Client: My target is a kinase: MSAPKPRIAAPNASLAGHLLDQYAGRIARSRRPYIIGVSGLQGSGKSTLAREMKVQAEGRGWPTEVLSLDDFYYSRSDRELMAQQIHPLLRTRGVPGTHEIELLLSVLAALPQASDKLHVAWPHFDKGRDTRMPPSRWPRVTRPPKLVIVEGWALGIRPQPQVALDEPVNRLEREEDADGSWRHWVNKQLRGYQPLWRKFDALIVLQAPNWDVVRRWRGETEEELLARHAPLAMDAASMERFLQHFERLSRHALATLPALADSVVEYDDDRHMTGLTHS

The starting minibinder is: MSERERLYKKAIDSLSKEPTDQEALKIFIFIFKNFEKFTEKEQQQFYAFYVQAVESSDLSPEEKKELKDAFKEGAKDSKAFKGVREMQKIFGKN

The predicted pose of the binder on its target:
């Protein structure tokens, strides 16, 4: 008999308010859209926090937009081509190299030009269909935002030294990336993400305790999707294989991102906040 | 105002008038012919608007990819004529 599934904990309204209070002076004084990165591994509640921050920022009179890194995944057809031409593991979205980063940078650059007659739109990714929505369904703005929140699962992460990639970290790497060509390619793609990280005026990191907890959090989210009969929800074996795509980078993010952050939110095993530190 | 600032303002004002597909083609031809005169930031802004236009069109997925690739190659090579020719091939049949 298994234990009841815990509810997926989400950051509460007071956390969003505290974070906005921390940055309020800098947001108000900014002559361009102020950009906050919210970094959180899978299942951490990063999207929920970003949405709550948007709601509260708009209540303060700051037009705010949330851009999810996930919305910039290449389409299924583009990733199928990448799988054929580069490495079969690139069929699965998520790792560095599967986002159209140049487009995200271009959207950020274009936001100050938004007007009623010149909309700025960006992709919306349908995770249930594993591809981009048609442009008629893309989010857009009709005026420059005061605050932009970019959220993603490993914002700020830096490439690792090549020697750190020598040994496989899991079955996926041993069996499907035995020569290491996939993980080296992914690591190299992070070079193209650094210009995006440099656009953040502040970086907030949602710090999970360890990788095993992140695996559990993401697994709980997928069990909920299965219960709701979502079209592309994964069974347990498929979920384990999926998570192995991210293990190396997730462990690296857990070890290195707190030192790069302007704010660190620490969580226990059950997603309860146990600390908030500002640098 | 400098020549670059005038060209940039002209491009943005034209894009702000909700152009038809043919009008948009002419605006992006103008942008590509002057591409090297714009700053990198301005070039990035134009890419966002270009992608919006290309993806919203009724072009095939293959044609959309060709247009996006042509933009990227033109920006890297400073050979705006390739982007112009690809756009004219796809949009210029009318």
């Amino acid at each position: 008999m298994s234990a009841p599934k815990p509810r997926i904990a989400a950051p509460n309204a007071s956390l969003a308010g505290h974070l906005l209070d921390q940055y309020a002076g800098r947001i108000a004084r900014s002559r361009r859209p102020y950009i906050i990165g919210v970094s959180g591994l899978q299942g951490s509640g990063k999207s929920t926090l970003a949405r709550e921050m948007k709601v509260q920022a708009e209540g303060r009179g700051w037009p705010t937009e949330v851009l999810s890194l996930d919305d910039f995944y290449y389409s299924r057809s583009d990733r199928e081509l990448m799988a054929q031409q580069i490495h079969p593991l690139l069929r699965t979205r998520g790792v560095p190299g599967t986002h159209e980063i140049e487009l995200l940078l271009s959207v950020l650059a274009a936001l100050p030009q938004a007007s009623d007659k010149l909309h700025v739109a960006w992709p919306h990714f349908d995770k249930g269909r594993d591809t981009r929505m048609p442009p008629s369904r893309w989010p857009r703005v009709t005026r420059p935002p005061k605050l932009v929140i970019v959220e993603g699962w490993a914002l700020g992460i830096r490439p690792q030294p090549q020697v750190a990639l020598d040994e496989p970290v899991n079955r996926l790497e041993r069996e499907e990336d035995a020569d290491g060509s996939w993980r080296h390619w992914v690591n190299k793609q992070l070079r193209g993400y650094q210009p995006l990280w440099r656009k953040f005026d502040a970086l907030i990191v949602l710090q999970a305790p360890n990788w095993d907890v992140v695996r559990r959090w993401r697994g709980e989210t997928e069990e909920e999707l299965l219960a709701r009969h979502a079209p592309l929800a994964m069974d347990a074996a498929s979920m384990e294989r999926f998570l192995q795509h991210f293990e190396r980078l997730s462990r690296h993010a857990l070890a290195t991102l707190p030192a790069l952050a302007d704010s660190v939110v620490e969580y226990d095993d059950d997603r309860h906040m146990t600390g908030l530190t500002h640098s | 105002m400098s020549e670059r600032e005038r060209l940039y303002k002209k491009a943005i004002d034209s894009l702000s008038k909700e152009p038809t597909d043919q009008e948009a083609l002419k605006i992006f031809i103008f942008i590509f012919k002057n591409f090297e005169k714009f700053t990198e930031k301005e070039q990035q802004q134009f890419y966002a608007f270009y992608v919006q236009a290309v993806e919203s069109s009724d072009l095939s997925p293959e044609e959309k990819k060709e247009l996006k690739d042509a933009f990227k190659e033109g920006a890297k090579d400073s050979k705006a004529f390739k982007g112009v020719r690809e756009m004219q091939k796809i949009f210029g049949k009318n």

How does it sit?

Consultant: Every structure and binding outcome here comes from computation, with nothing measured. The binder rests mainly on its third helix. Its Q44, Q45, Y47, A48 and V51 lie along the target helix bearing L103, S106, A109 and A110, while its F49 and Q52 reach the target loop from L118 to A121.

Client: The first trial is Q52V. Binder Q52 hydrogen-bonds to the backbone of target H119 and A121 and lies against V120 and A121. What happens to predicted affinity?

Consultant: It increases, so Q52V is carried forward. Valine gives up those bonds and meets target W138. Nonpolar contact with that ring probably outweighs bonds that water could also supply.

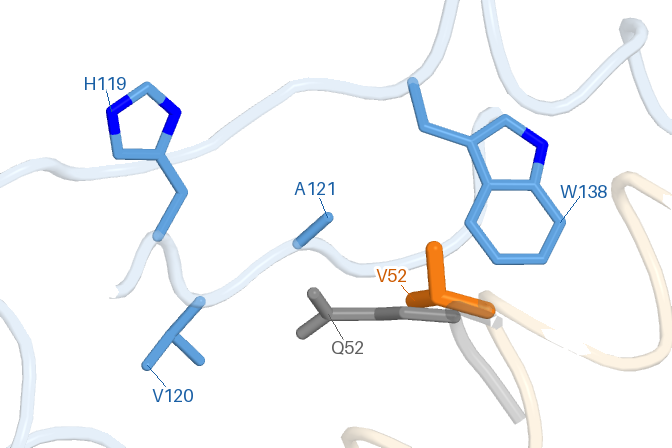
Q52V with target H119, V120, A121 and W138; close-ups show old side chains gray, new ones orange and target residues blue. Throughout, dashed lines are the polar contacts of just the one model drawn; the text counts only contacts that most of the models share.

Client: Next come K41Y and Q45Y, both in helix 3. K41 grazes target A109, while Q45 bonds to its backbone and contacts A109 and A110. Is the variant predicted to be stronger or weaker than the best design so far?

Consultant: Far weaker, and no reliable binding arrangement emerges. Bulky rings may crowd this close approach to the target helix, but neither substitution can be blamed alone.

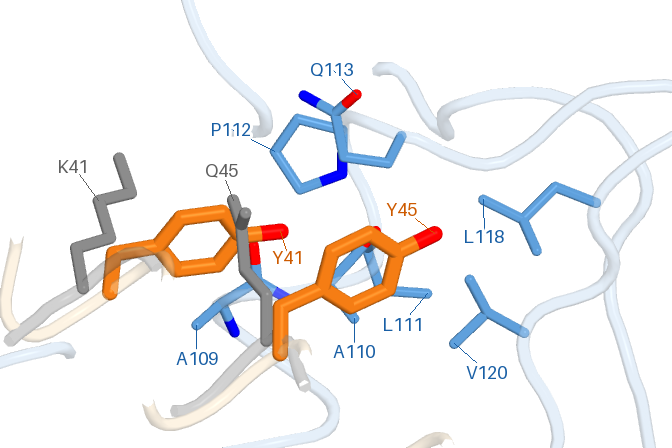
K41Y and Q45Y overlaid on the earlier pose, near target A109, A110 and Q113.

Client: K72I changes a helix 4 lysine that just brushes target E100 and E102. Is modelled binding tighter, looser or the same?

Consultant: Much looser in the model, with the binder's placement uncertain. Losing a positive charge near acidic residues might matter, though such faint contacts hardly explain so large a drop.

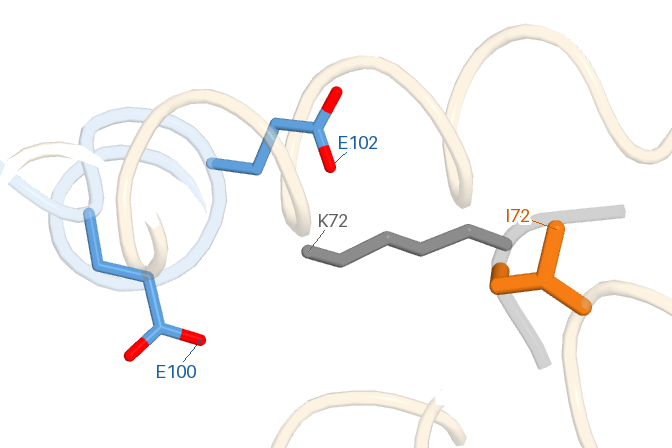
K72I overlaid on the earlier pose, with target E100 and E102.

Client: Take K41E with Q44L. K41 skims target A109, and Q44 has a backbone hydrogen bond to S106. Is predicted binding diminished?

Consultant: No, it is predicted to be enhanced, and both substitutions stay. E41 rests on A109 and forms a salt bridge with target K199. L44 keeps the backbone bond and adds packing against S106. Either could help, and this trial cannot separate them.

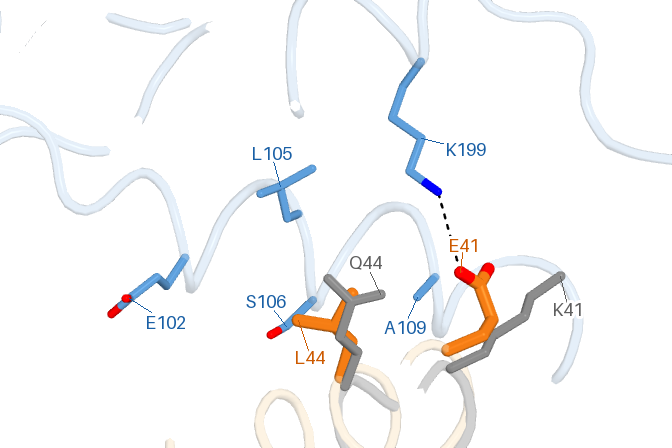
K41E and Q44L with target L105, S106, A109 and K199.

Client: S16A is in helix 1, where serine lightly touches target K117 and L118. How does computed affinity respond?

Consultant: There is no discernible effect, so S16 stays. Alanine is just as peripheral, suggesting the hydroxyl contributes little. Binder I12 also loses contact with L118.

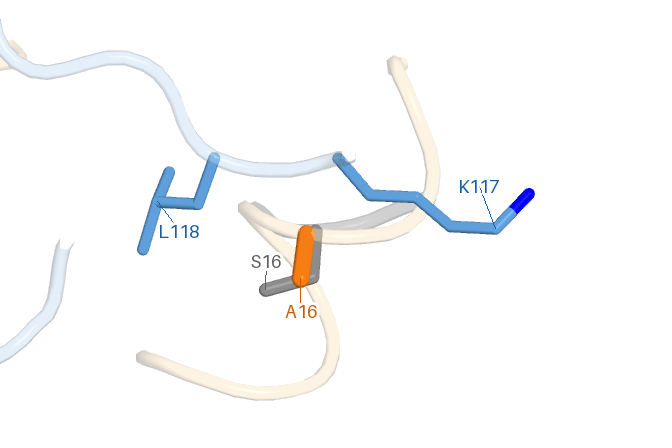
S16A with target K117 and L118.

Client: Binder F49 sits against target A110, L118 and V120. Should we expect F49L to be stronger or weaker?

Consultant: Weaker, by prediction. Leucine reaches only L118. It is still hydrophobic, but apparently too small to span the patch that the phenyl ring covers.

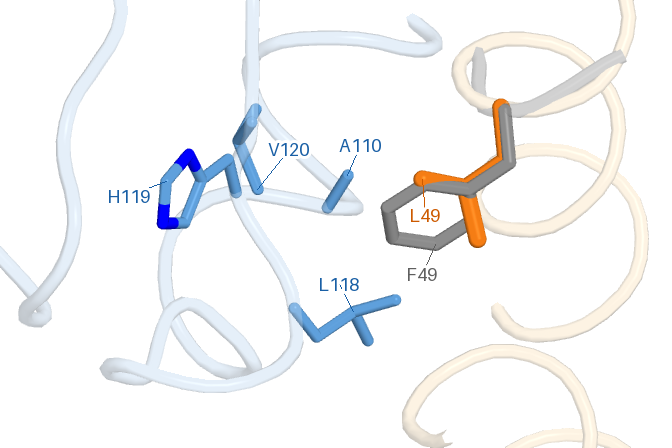
F49L with target A110, L118 and V120.

Client: What is the predicted verdict on S56R? This helix 3 serine makes only glancing contact with target P135.

Consultant: About the same, so serine stays. Arginine does lie against P135, but the cost of restraining a long, flexible side chain may cancel the benefit.

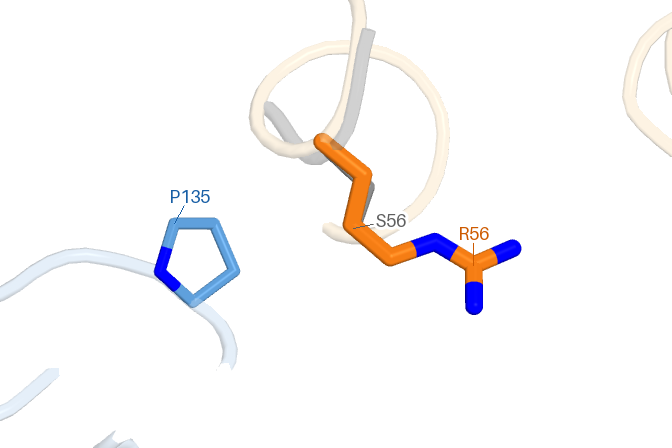
S56R with target P135.

Client: V52M replaces the valine resting on target W138. Does modelled binding suffer?

Consultant: No, it is essentially undiminished in the model, and valine stays. Methionine reaches A121 and P135 as well as W138, while binder Y47 loses its hydrogen bond to target E100. A small nonpolar side chain seems sufficient here.

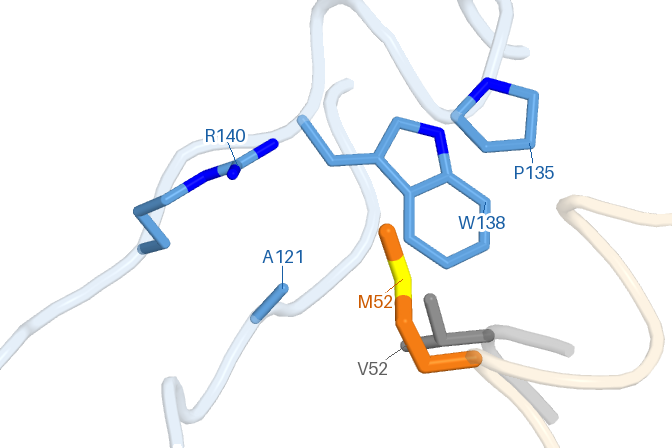
V52M with target A121, P135 and W138.

Client: Binder K68, in helix 4, lies near the similarly charged target R132. How do you evaluate K68F?

Consultant: Predicted affinity increases greatly, making this the best design so far. F68 itself has no lasting target contact. Elsewhere, binder L44 gains contact with target A109, V52 with A121, and V84 with E102, while the bond from Y47 to E100 is lost. Removing the repulsion plausibly lets the binder settle differently, although phenylalanine could also act through the binder's own fold.

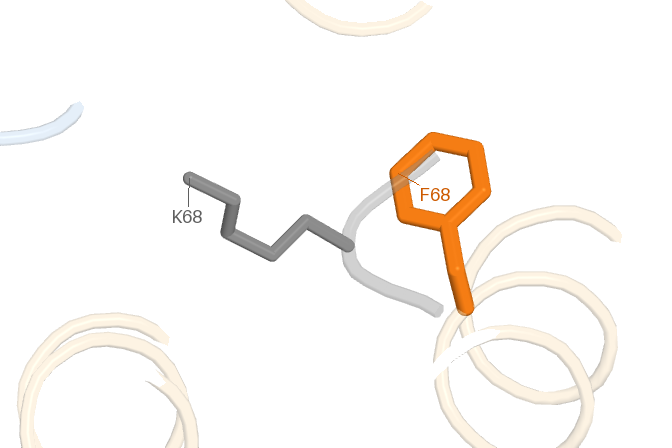
K68F, with the old binder overlaid on the new pose and no target residue close enough to draw.

Client: In helix 5, F91 now nestles against target Y74, D78, L81 and M82. Is F91Y predicted to bind more strongly or more weakly?

Consultant: More weakly, the model says. Tyrosine leaves that patch and only grazes Q85, I86 and W185. Binder I12, L44 and I90 lose contacts too, though Y47, V51 and F81 gain some. The added hydroxyl is probably too polar or too protruding for the site.

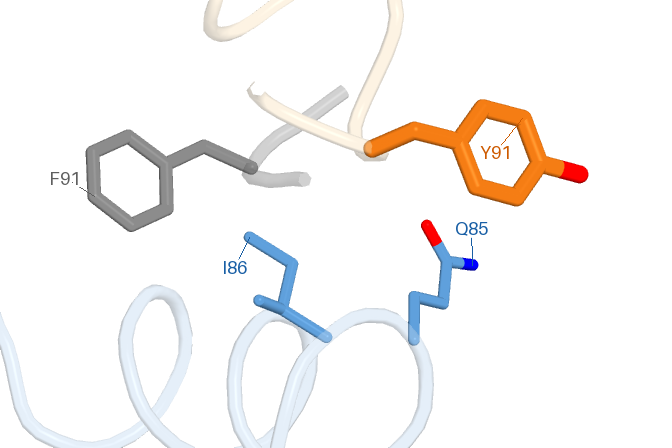
F91Y with target Q85 and I86, the old binder overlaid on the new pose.

Client: Now V84H with F91L, both in helix 5. V84 leans on target E102, and F91 covers that same patch. Tighter, looser or the same in the model?

Consultant: Predicted binding is about the same, so neither is kept. H84 retains the E102 contact and adds a backbone hydrogen bond. L91 holds Y74, D78 and L81 but misses M82. Staying nonpolar may let leucine occupy the site that tyrosine leaves, though H84 could be masking a cost.

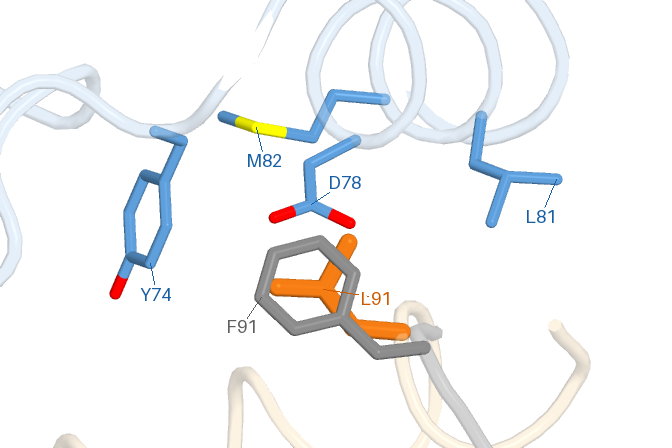
F91L with target Y74, D78, L81 and M82.

Client: K89, also in helix 5, scarcely reaches target Q85. Does K89T reduce predicted binding?

Consultant: No, the prediction is about level, and K89 stays. Threonine makes no persistent contact, so the position looks marginal. Binder Y47 regains its bond to target E100 and V51 reaches W138, without net benefit.

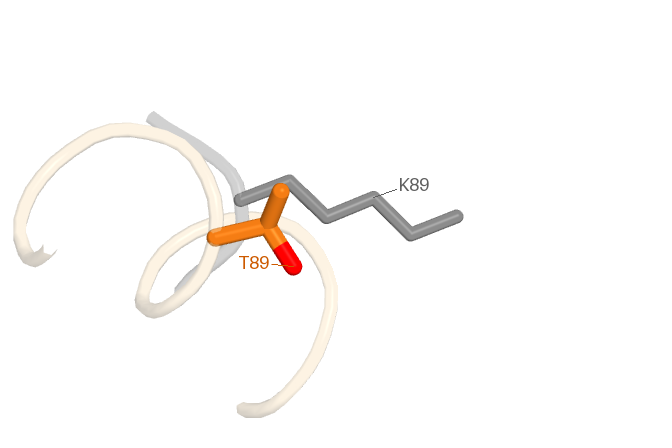
K89T, with no target residue close enough to draw.

Client: S56T returns to the serine at the edge of target P135. What is the expected effect on affinity?

Consultant: Nothing discernible is predicted, so it is dropped. Threonine also just brushes P135, while binder L44 slips off target A109 and V52 off W138. With arginine neutral too, position 56 seems permissive.

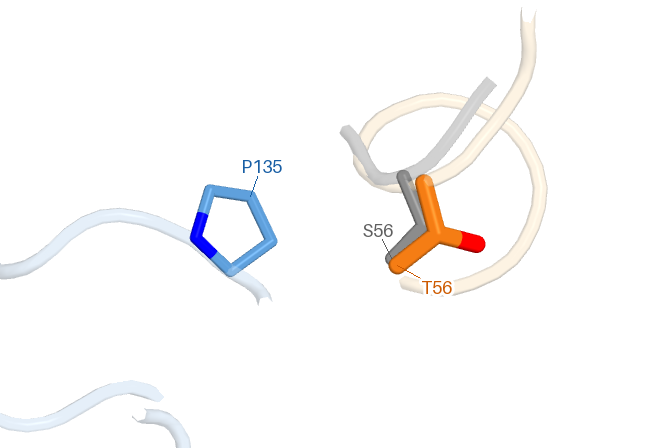
S56T with target P135.

Client: Binder A48 presses on target S106. Does A48G come out stronger or weaker in the model?

Consultant: Neither: it is predicted to be on par, and alanine stays. Glycine only skims L103 and S106, binder Y47 loses its packing on those residues, and L44 leaves A109. The contacts don't explain why this costs so little.

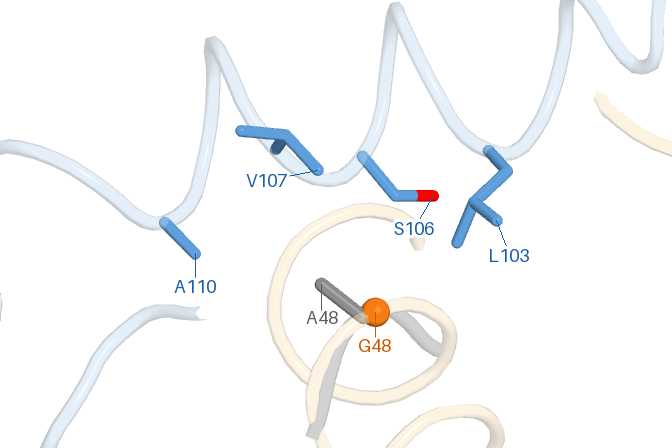
A48G with target L103, S106, V107 and A110.

Client: E41 currently forms a salt bridge with target R32 and contacts A109. What is the computed verdict on E41K?

Consultant: Much the same, so E41 remains. The restored lysine loses the bridge and hardly meets A109. That suggests Q44L supplied the earlier paired gain, although the binder has since acquired K68F.

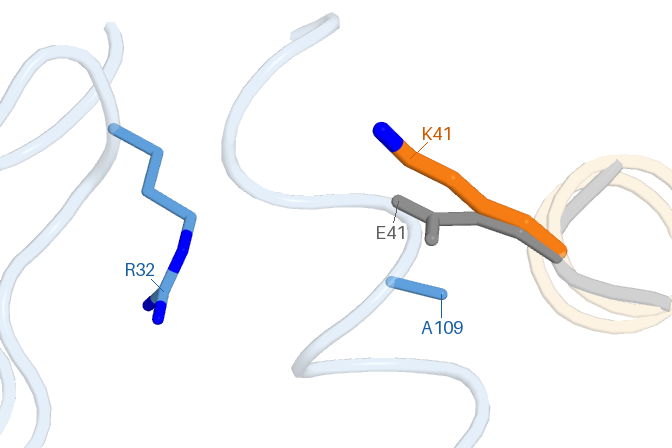
E41K with target R32 and A109.

Client: Consider I12P with F49H. I12, in helix 1, contacts target L118, and F49 spans A110, L118 and V120. Is predicted binding diminished?

Consultant: Yes, predicted binding falls. P12 has no stable contact, and H49 keeps only L118. Proline may disturb the helix, while the smaller, polar histidine loses the same contacts as leucine did. Their shares of the loss cannot be separated.

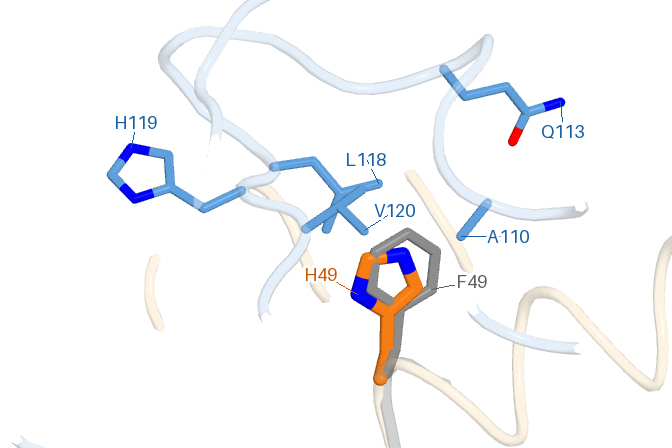
F49H with target A110, L118 and V120.

Client: Which design is best overall?

Consultant: The one carrying K41E, Q44L, Q52V and K68F. It is predicted to bind far better than the start, with a confidently modelled interface.

Its sequence is: MSERERLYKKAIDSLSKEPTDQEALKIFIFIFKNFEKFTEEEQLQFYAFYVVAVESSDLSPEEKKELFDAFKEGAKDSKAFKGVREMQKIFGKN

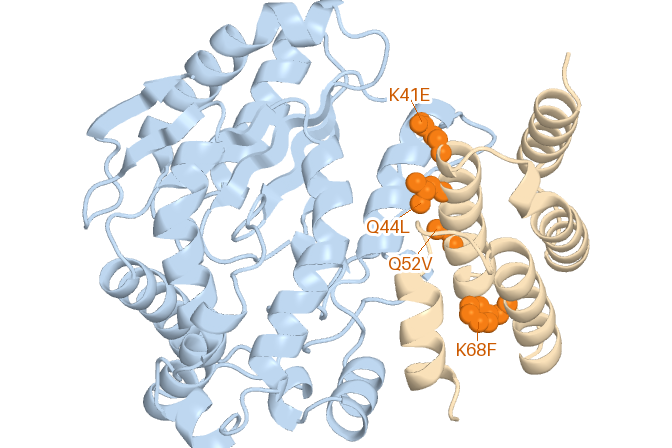
The final complex, with the target pale blue, the binder pale orange and side chains that differ from the start as orange spheres.

Client: What does this target want from a binder?

Consultant: The predictions favor a largely nonpolar face on binder helix 3: phenylalanine at 49 spanning target A110, L118 and V120, valine or methionine at 52 against W138, and probably leucine at 44 against L105, S106 and A109. Helix 5 adds an anchor at 91, where phenylalanine, or possibly leucine, suits the patch around target Y74 and L81. At 68 they strongly favor phenylalanine over a lysine near target R132.

They also favor keeping binder Q45 and I12, though these were changed only in pairs, and K72, for less clear reasons. Binder positions 16, 48, 56 and 89 tolerate the substitutions tried, and 41 accepts either charge. The choices they disfavor are leucine at 49, tyrosine at 91, isoleucine at 72, tyrosines at both 41 and 45, and proline at 12 combined with histidine at 49.